Exposed strand edges pose a double chemical problem: their backbone groups give up water only at a cost unless they find new hydrogen-bond partners, while the side chains beside them call for a complementary surface. The site considered here, on a Bbp16 family capsid cement protein, combines such edges with loops bearing both nonpolar and charged residues.

The target sequence is: MAILDNELTFSNAQAVTATAVSTNVVDLGVDRDIGVGEPVYLAVQVGTAFAGLTSLTVTLQTSDDNNTFTDLFSSGAIALADLTAGAQPVRAVVPSKTGRYLRVKYTVEGDGTAGTVTASLLLGPSGYRAYPSGIPVPYFSAS

The starting design, a 64-residue minibinder, is: GPPFYFFFFSGKASYSPDVREEYVEMAQRYDVPVSELRRMAEMARNNGYPEMAEQYEEEARRRQ

Here is the predicted structure of the unmutated complex.
Amino acid sequence: MAILDNELTFSNAQAVTATAVSTNVVDLGVDRDIGVGEPVYLAVQVGTAFAGLTSLTVTLQTSDDNNTFTDLFSSGAIALADLTAGAQPVRAVVPSKTGRYLRVKYTVEGDGTAGTVTASLLLGPSGYRAYPSGIPVPYFSAS
Amino acid sequence: GPPFYFFFFSGKASYSPDVREEYVEMAQRYDVPVSELRRMAEMARNNGYPEMAEQYEEEARRRQ
């Protein structure tokens, strides 16, 4: 059984030209504590290179009720020069204490004209910087 | 294998106080390489969190 597929995806090539939240909210089913025994990572990757904006800020947010969200952490302003195709401007462990719901907020400074992001949660050793292209995401078995 | 990254940001990150405590606790709980703890300390210092940075440095010294 695949553990980490679409249920843990915030954005799949989401176009971000103005401030917006991720198209998907990840529902953890319980109030907090994903990845017991293993760290869980937020990974954000640029698909189409950004253009027109001054900066992009990526903020992981959490909520108990999927209505009022609070910030867990923010990347700070990521300069346009760092938002090239295939860039990975954010890879960060998710705090183990969260509300039931997670989402990503993309804050745009300036007037964006292009750019997409793919953002998801990754488990365990998949928090390494990169996987080789074309290789399936590793399936963890209990050791 | 690939480098271990606890944090990787292209900008100046910010964290709430509770999250900062949680991140230090997680770094103490997990087997984070000494080199990564020192990188996390430098990043925390650059982000304006000198107490967080010192906690990472102390953990790095403890593991040496």

Every structure and binding outcome here is a prediction drawn from a modeled interface, with nothing measured.

At the start, binder residues 6 to 15 run along the target and make several backbone hydrogen bonds, while the first helix lies against target V93 and P95. Each step is made on, and compared with, the current lead, the best design so far. Edits always name binder residues.

The first step combines F6Y and S10R. Binder F6 rests on target V93, and binder S10 meets target I78, D82 and P89. In this variant, predicted recognition of the target is poorer. No reliable bound arrangement emerges, so contacts cannot explain the loss.

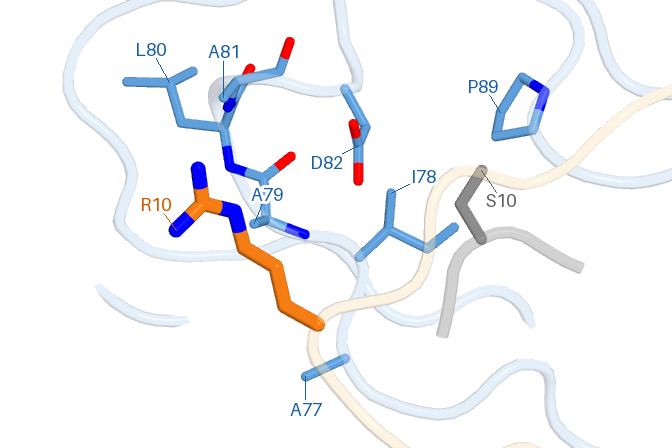
S10R is overlaid on the earlier pose near target I78, D82 and P89, with the old side chain gray, the new one orange and target residues blue. In every panel, a dashed line is a polar contact in that particular model; the text follows the consensus of the predictions, so the two can differ.

Next come Y23F and Y30M. Binder Y23, in the first helix, touches target F73, V93 and P95 and hydrogen-bonds to the V93 backbone; binder Y30 lies on target P39. The takeaway is that predicted binding deteriorates sharply. The complex is uncertain, and although losing the Y23 hydroxyl is a plausible cause, Y30M may contribute.

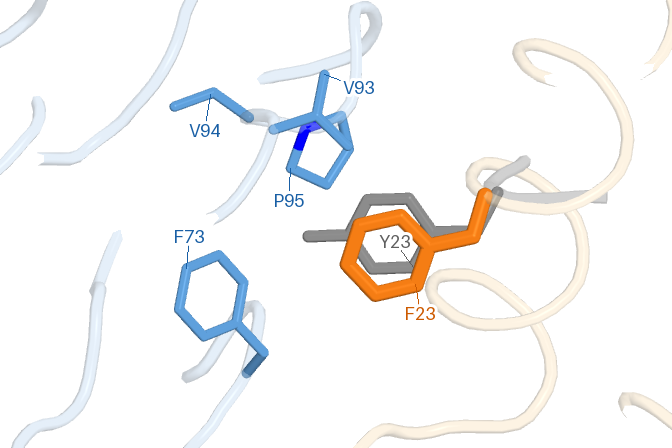
Y23F is overlaid on the earlier pose beside target F73, V93 and P95.

Y5G and F8L alter a loop tyrosine that grazes the target and a strand phenylalanine set against target P89 and R91. The binder's modeled hold is much weaker, with no dependable placement. A more flexible backbone or the missing ring at position 8 could be responsible.

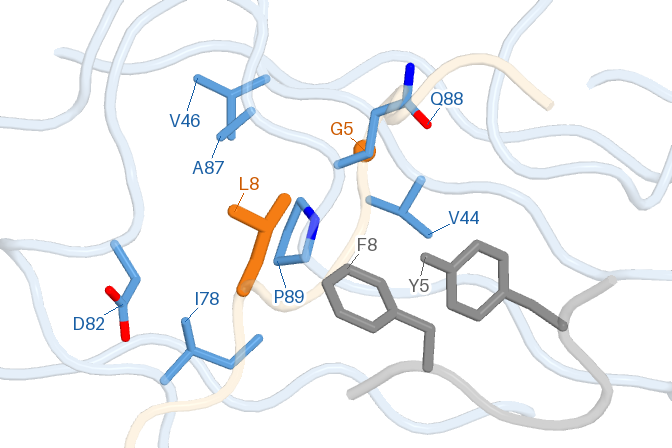
The F8L and Y5G variant is overlaid on the earlier pose near target I78, Q88 and P89.

S10K changes the loop serine facing target I78, D82 and P89, while Y56F changes a third-helix residue without lasting target contact. Bearing these substitutions, the binder is predicted to bind far more strongly. Its K10 keeps the serine's contacts and adds a salt bridge to target D82. Binder F4 also settles on target Y41, though binder K12 and A13 lose some contacts. Charge pairing is a likely contributor, and both edits enter the current lead.

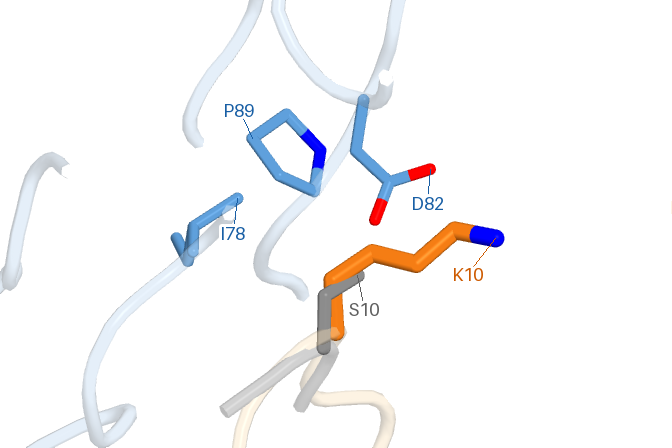
S10K is shown with target I78, D82 and P89.

The following step pairs F9Y with A13I. Binder F9 sits on the strand among target F73, S75, V90 and A92, whereas binder A13 only brushes target residues 74 to 76. Predicted recognition is much poorer, and the binding geometry is unresolved. A hydroxyl may be hard to bury in the largely nonpolar surroundings of position 9, though the bulkier isoleucine could also interfere.

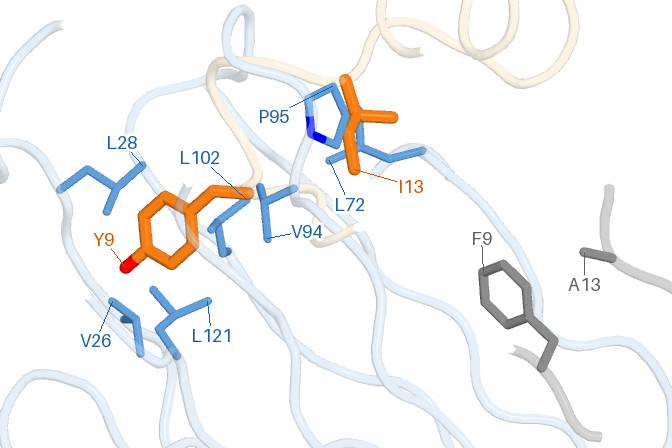
The F9Y and A13I variant is overlaid on the earlier pose, with target L72, V94 and P95 drawn.

F4I and Y15I replace two loop aromatics, the first against target Y41, R91 and G127, the second against target F73. Here modeled binding deteriorates. Both isoleucines make only glancing contact, although binder S16 gains a hydrogen bond to the target L72 backbone. The branched side chains probably lack the reach of the rings.

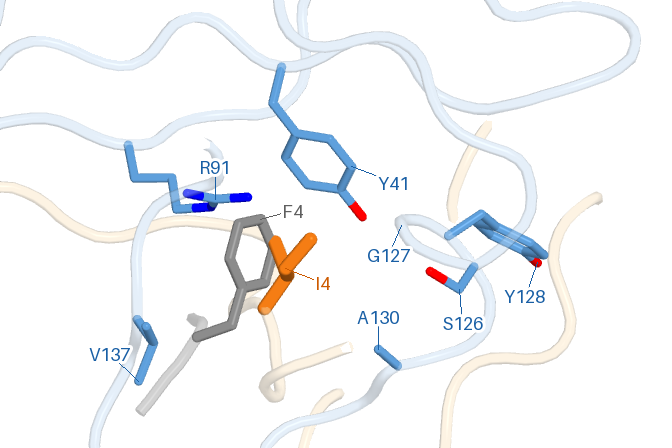
F4I is shown with target Y41, R91, G127 and A130.

K10N removes the lysine paired with target D82, and Y23A truncates the tyrosine on target V93 and P95. The binder's predicted hold is far weaker. No trustworthy pose results, but giving up a charge, a ring and a hydrogen-bonding hydroxyl together could account for the decline.

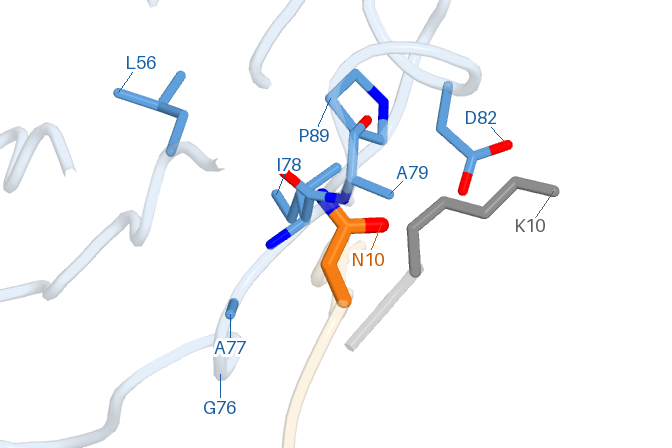
K10N is overlaid on the earlier pose near target I78, D82 and P89.

Y15F alters the ring on target F73, and R29Q replaces a first-helix arginine that skims target S96. With these substitutions, the binder is expected to bind more strongly. Its F15 still lies on target F73, its Q29 has no persistent partner, and its F4 leaves target Y41. These contacts do not explain the gain. Both edits are carried forward.

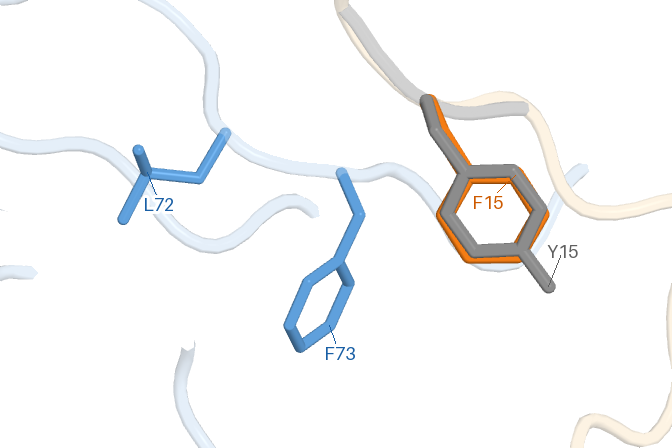
Y15F is shown with target L72 and F73.

F9Y is now combined with V19A, changing the ring among target F73, S75, V90 and A92 and a helix valine on target L72 and P95. Computed recognition is much poorer. The binder shifts, both new residues make only faint contact, and its F8 slips off target P89. Both F9Y variants fit the idea that this spot disfavors a hydroxyl, although neither isolates it.

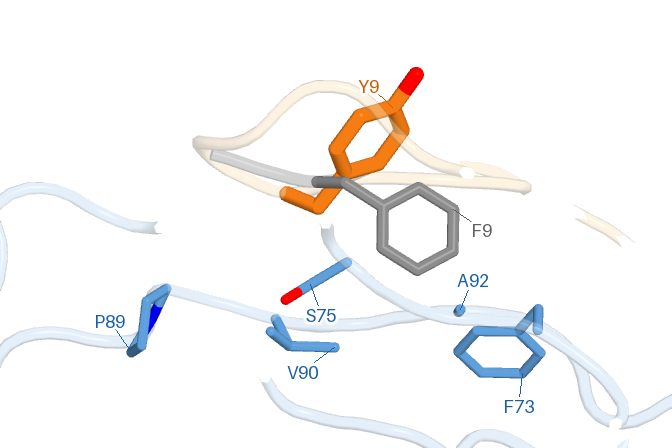
F9Y is shown with target F73, S75, V90 and A92.

K10S and Q29R restore two starting residues, replacing the lysine on target I78, D82 and P89 and a glutamine with no regular contact. The predicted result is that binding deteriorates. Binder S10 retains only target P89, and binder R29 merely grazes target S96. The lost salt bridge and packing seem the likelier cause.

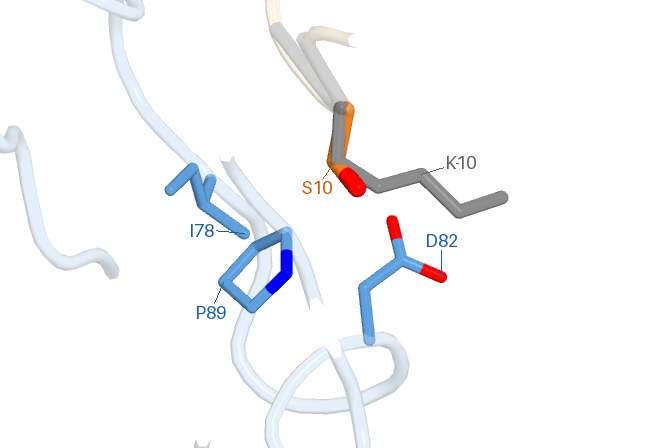
K10S is shown with target I78, D82 and P89.

F4Y and D31E concern two binder loop residues: F4 now rests on target Y139, and D31 lightly touches target P138. The binder's modeled hold is essentially unchanged, and the current lead stays. Binder Y4 meets target P125 and F140, while binder E31 remains marginal. The changing partners of position 4 suggest that it has no fixed pocket.

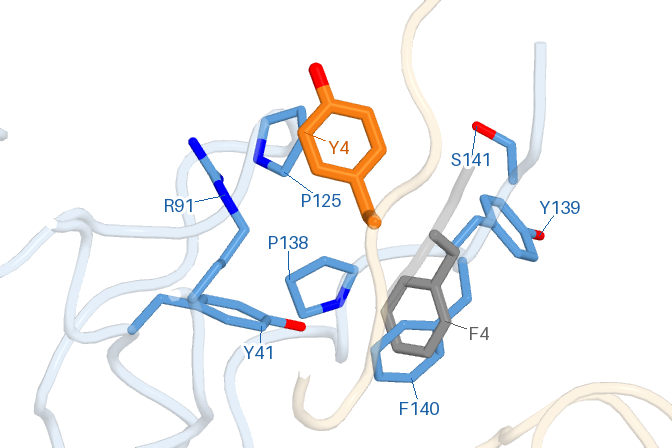
F4Y is shown with target P125, Y139 and F140.

G1M changes the terminal glycine near target A142, and S14F a loop serine whose backbone bonds to that of target S74. Carrying both, the binder is predicted to bind far less strongly. Its F14 keeps the bond and leans on target S74, but its M1 finds no stable partner, the binder moves, and its F8 loses target P89. The large ring may disturb the loop's fit.

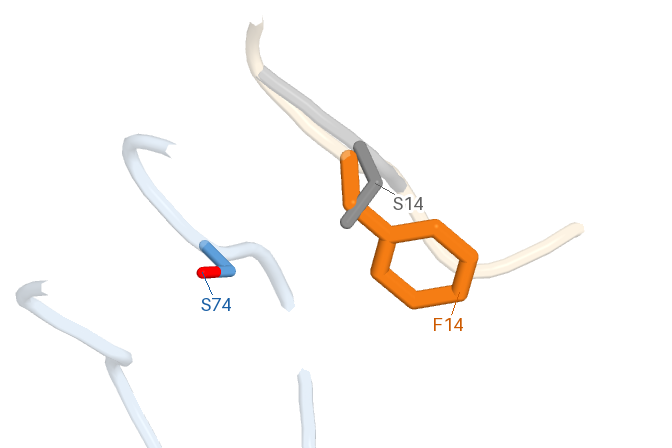
S14F is shown with target S74.

S14E acts on the same serine beside target S74, while V19I enlarges the valine on target L72 and P95. In this variant, predicted recognition is better. Binder E14 keeps the backbone bond, and binder I19 additionally reaches target F73. Binder G11 and S16 gain hydrogen bonds to the backbones of target S75 and L72, respectively, and binder M26 meets target S96. Fuller nonpolar packing may help, though the two edits are not separated here. Both join the current lead.

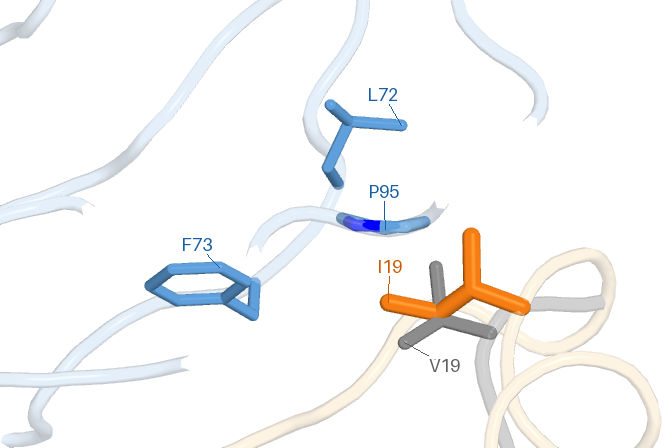
V19I is shown with target L72, F73 and P95.

K10S and I19V shorten the lysine against target I78, D82 and P89, which shows no salt bridge in this lead, and the isoleucine against target L72, F73 and P95. The takeaway is that computed binding deteriorates. In a shifted pose, binder S10 misses target D82 and binder V19 misses target F73, consistent with side-chain reach mattering at one or both positions.

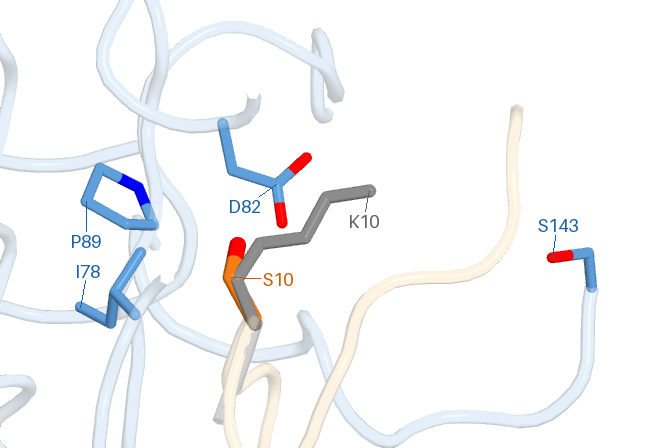
K10S is shown with target I78, D82, P89 and S143.

F6V replaces the ring on target V93, and E14K reverses the charge of the residue bonded to target S74. The binder's predicted hold is much weaker. Both positions keep their backbone bonds, but binder V6 no longer packs against target V93. The binder repositions, gaining contacts through its F4 and Y5 while losing others through its F8, G11 and S16. Either the smaller side chain or the reversed charge could drive this rearrangement.

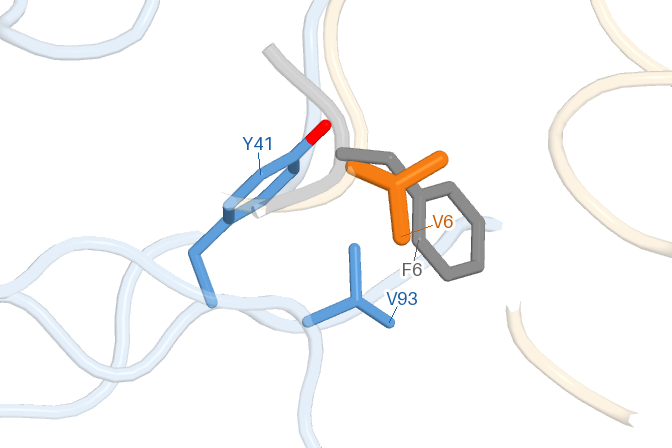
F6V is shown with target Y41 and V93.

G11K and Y30L change a loop glycine bonded to the target S75 backbone and a tyrosine lying on target E38 and P39. So substituted, the binder is expected to bind far less strongly, and it cannot be placed with confidence. The loop may need glycine's conformational freedom, or position 30 its ring.

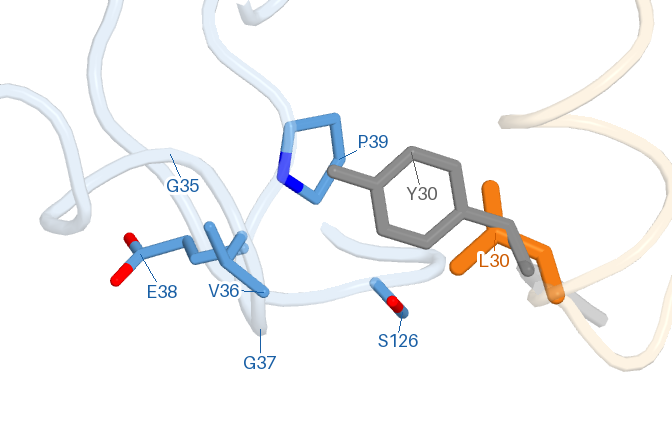
Y30L is overlaid on the earlier pose near target E38 and P39.

F9P replaces the strand ring among target F73, S75, V90 and A92, and E22A trims a helix glutamate that touches target P95 and hydrogen-bonds to target S96 and K97. Predicted recognition is far poorer, with no credible arrangement of the complex. Proline lacks an amide hydrogen and may distort the strand, while alanine cannot reproduce glutamate's side-chain bonds.

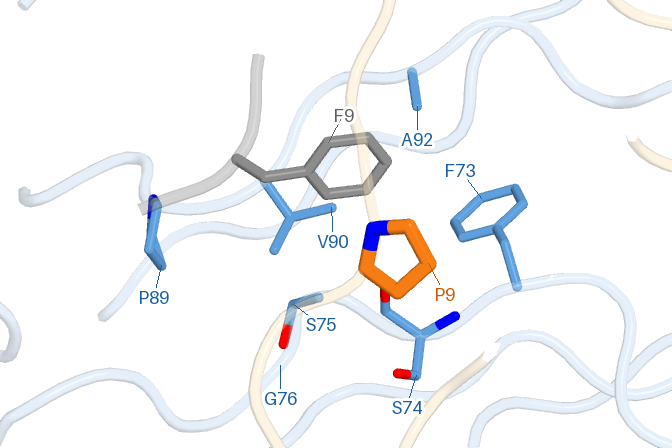
F9P is overlaid on the earlier pose among target F73, S75, V90 and A92.

F4R and E14D alter a phenylalanine that now just brushes target Y41 and the glutamate bonded through its backbone to target S74. Modeled binding deteriorates greatly. Binder R4 makes a backbone hydrogen bond to target Y128 and binder D14 keeps its bond, but the pose moves, and binder A13 and S16 lose their bonds to target S75 and L72. The loosened loop may explain the loss, though its trigger is unclear.

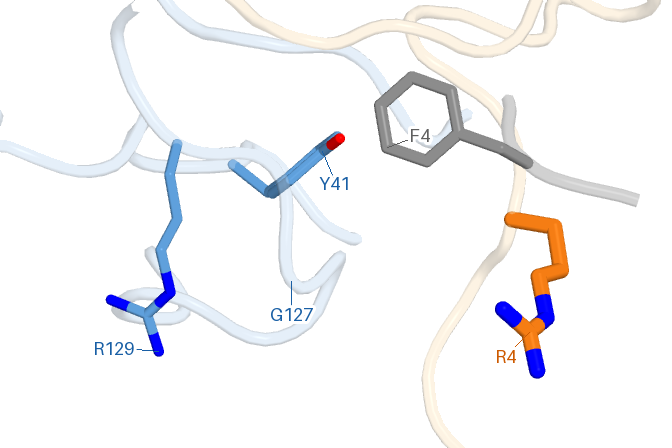
F4R is shown with target Y41, G127 and R129.

The best design overall carries S10K, S14E, Y15F, V19I, R29Q and Y56F. It has a confidently modeled interface and is predicted to bind far better than the start.

Its sequence is: GPPFYFFFFKGKAEFSPDIREEYVEMAQQYDVPVSELRRMAEMARNNGYPEMAEQFEEEARRRQ

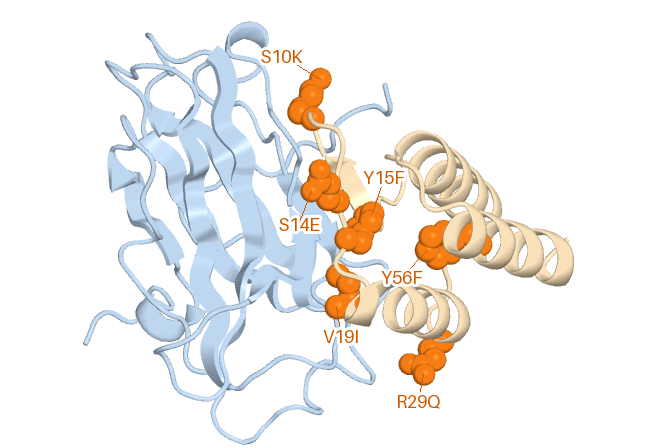
The whole final complex is shown with the target pale blue, the binder pale orange and the side chains that differ from the start as orange spheres.

The predictions favor a binder whose residues 6 to 16 pair their backbone with two target segments, L72 to S75 and P89 to V93. Along this stretch they favor phenylalanine at binder positions 6, 8, 9 and 15, lysine at 10 near target D82, glycine at 11 and glutamate at 14. In and just beyond the first helix, they favor isoleucine at 19 against target L72, F73 and P95, glutamate at 22 for hydrogen bonds to target S96 and K97, and tyrosines at 23 and 30 against target V93 and P39. Binder M26 adds packing but is never varied.

The predictions disfavor variants that shrink the interface aromatics, put tyrosine or proline at 9, remove the hydroxyl at 23, or place phenylalanine, lysine or aspartate at 14. Because the edits come in pairs, each single-position preference remains an inference.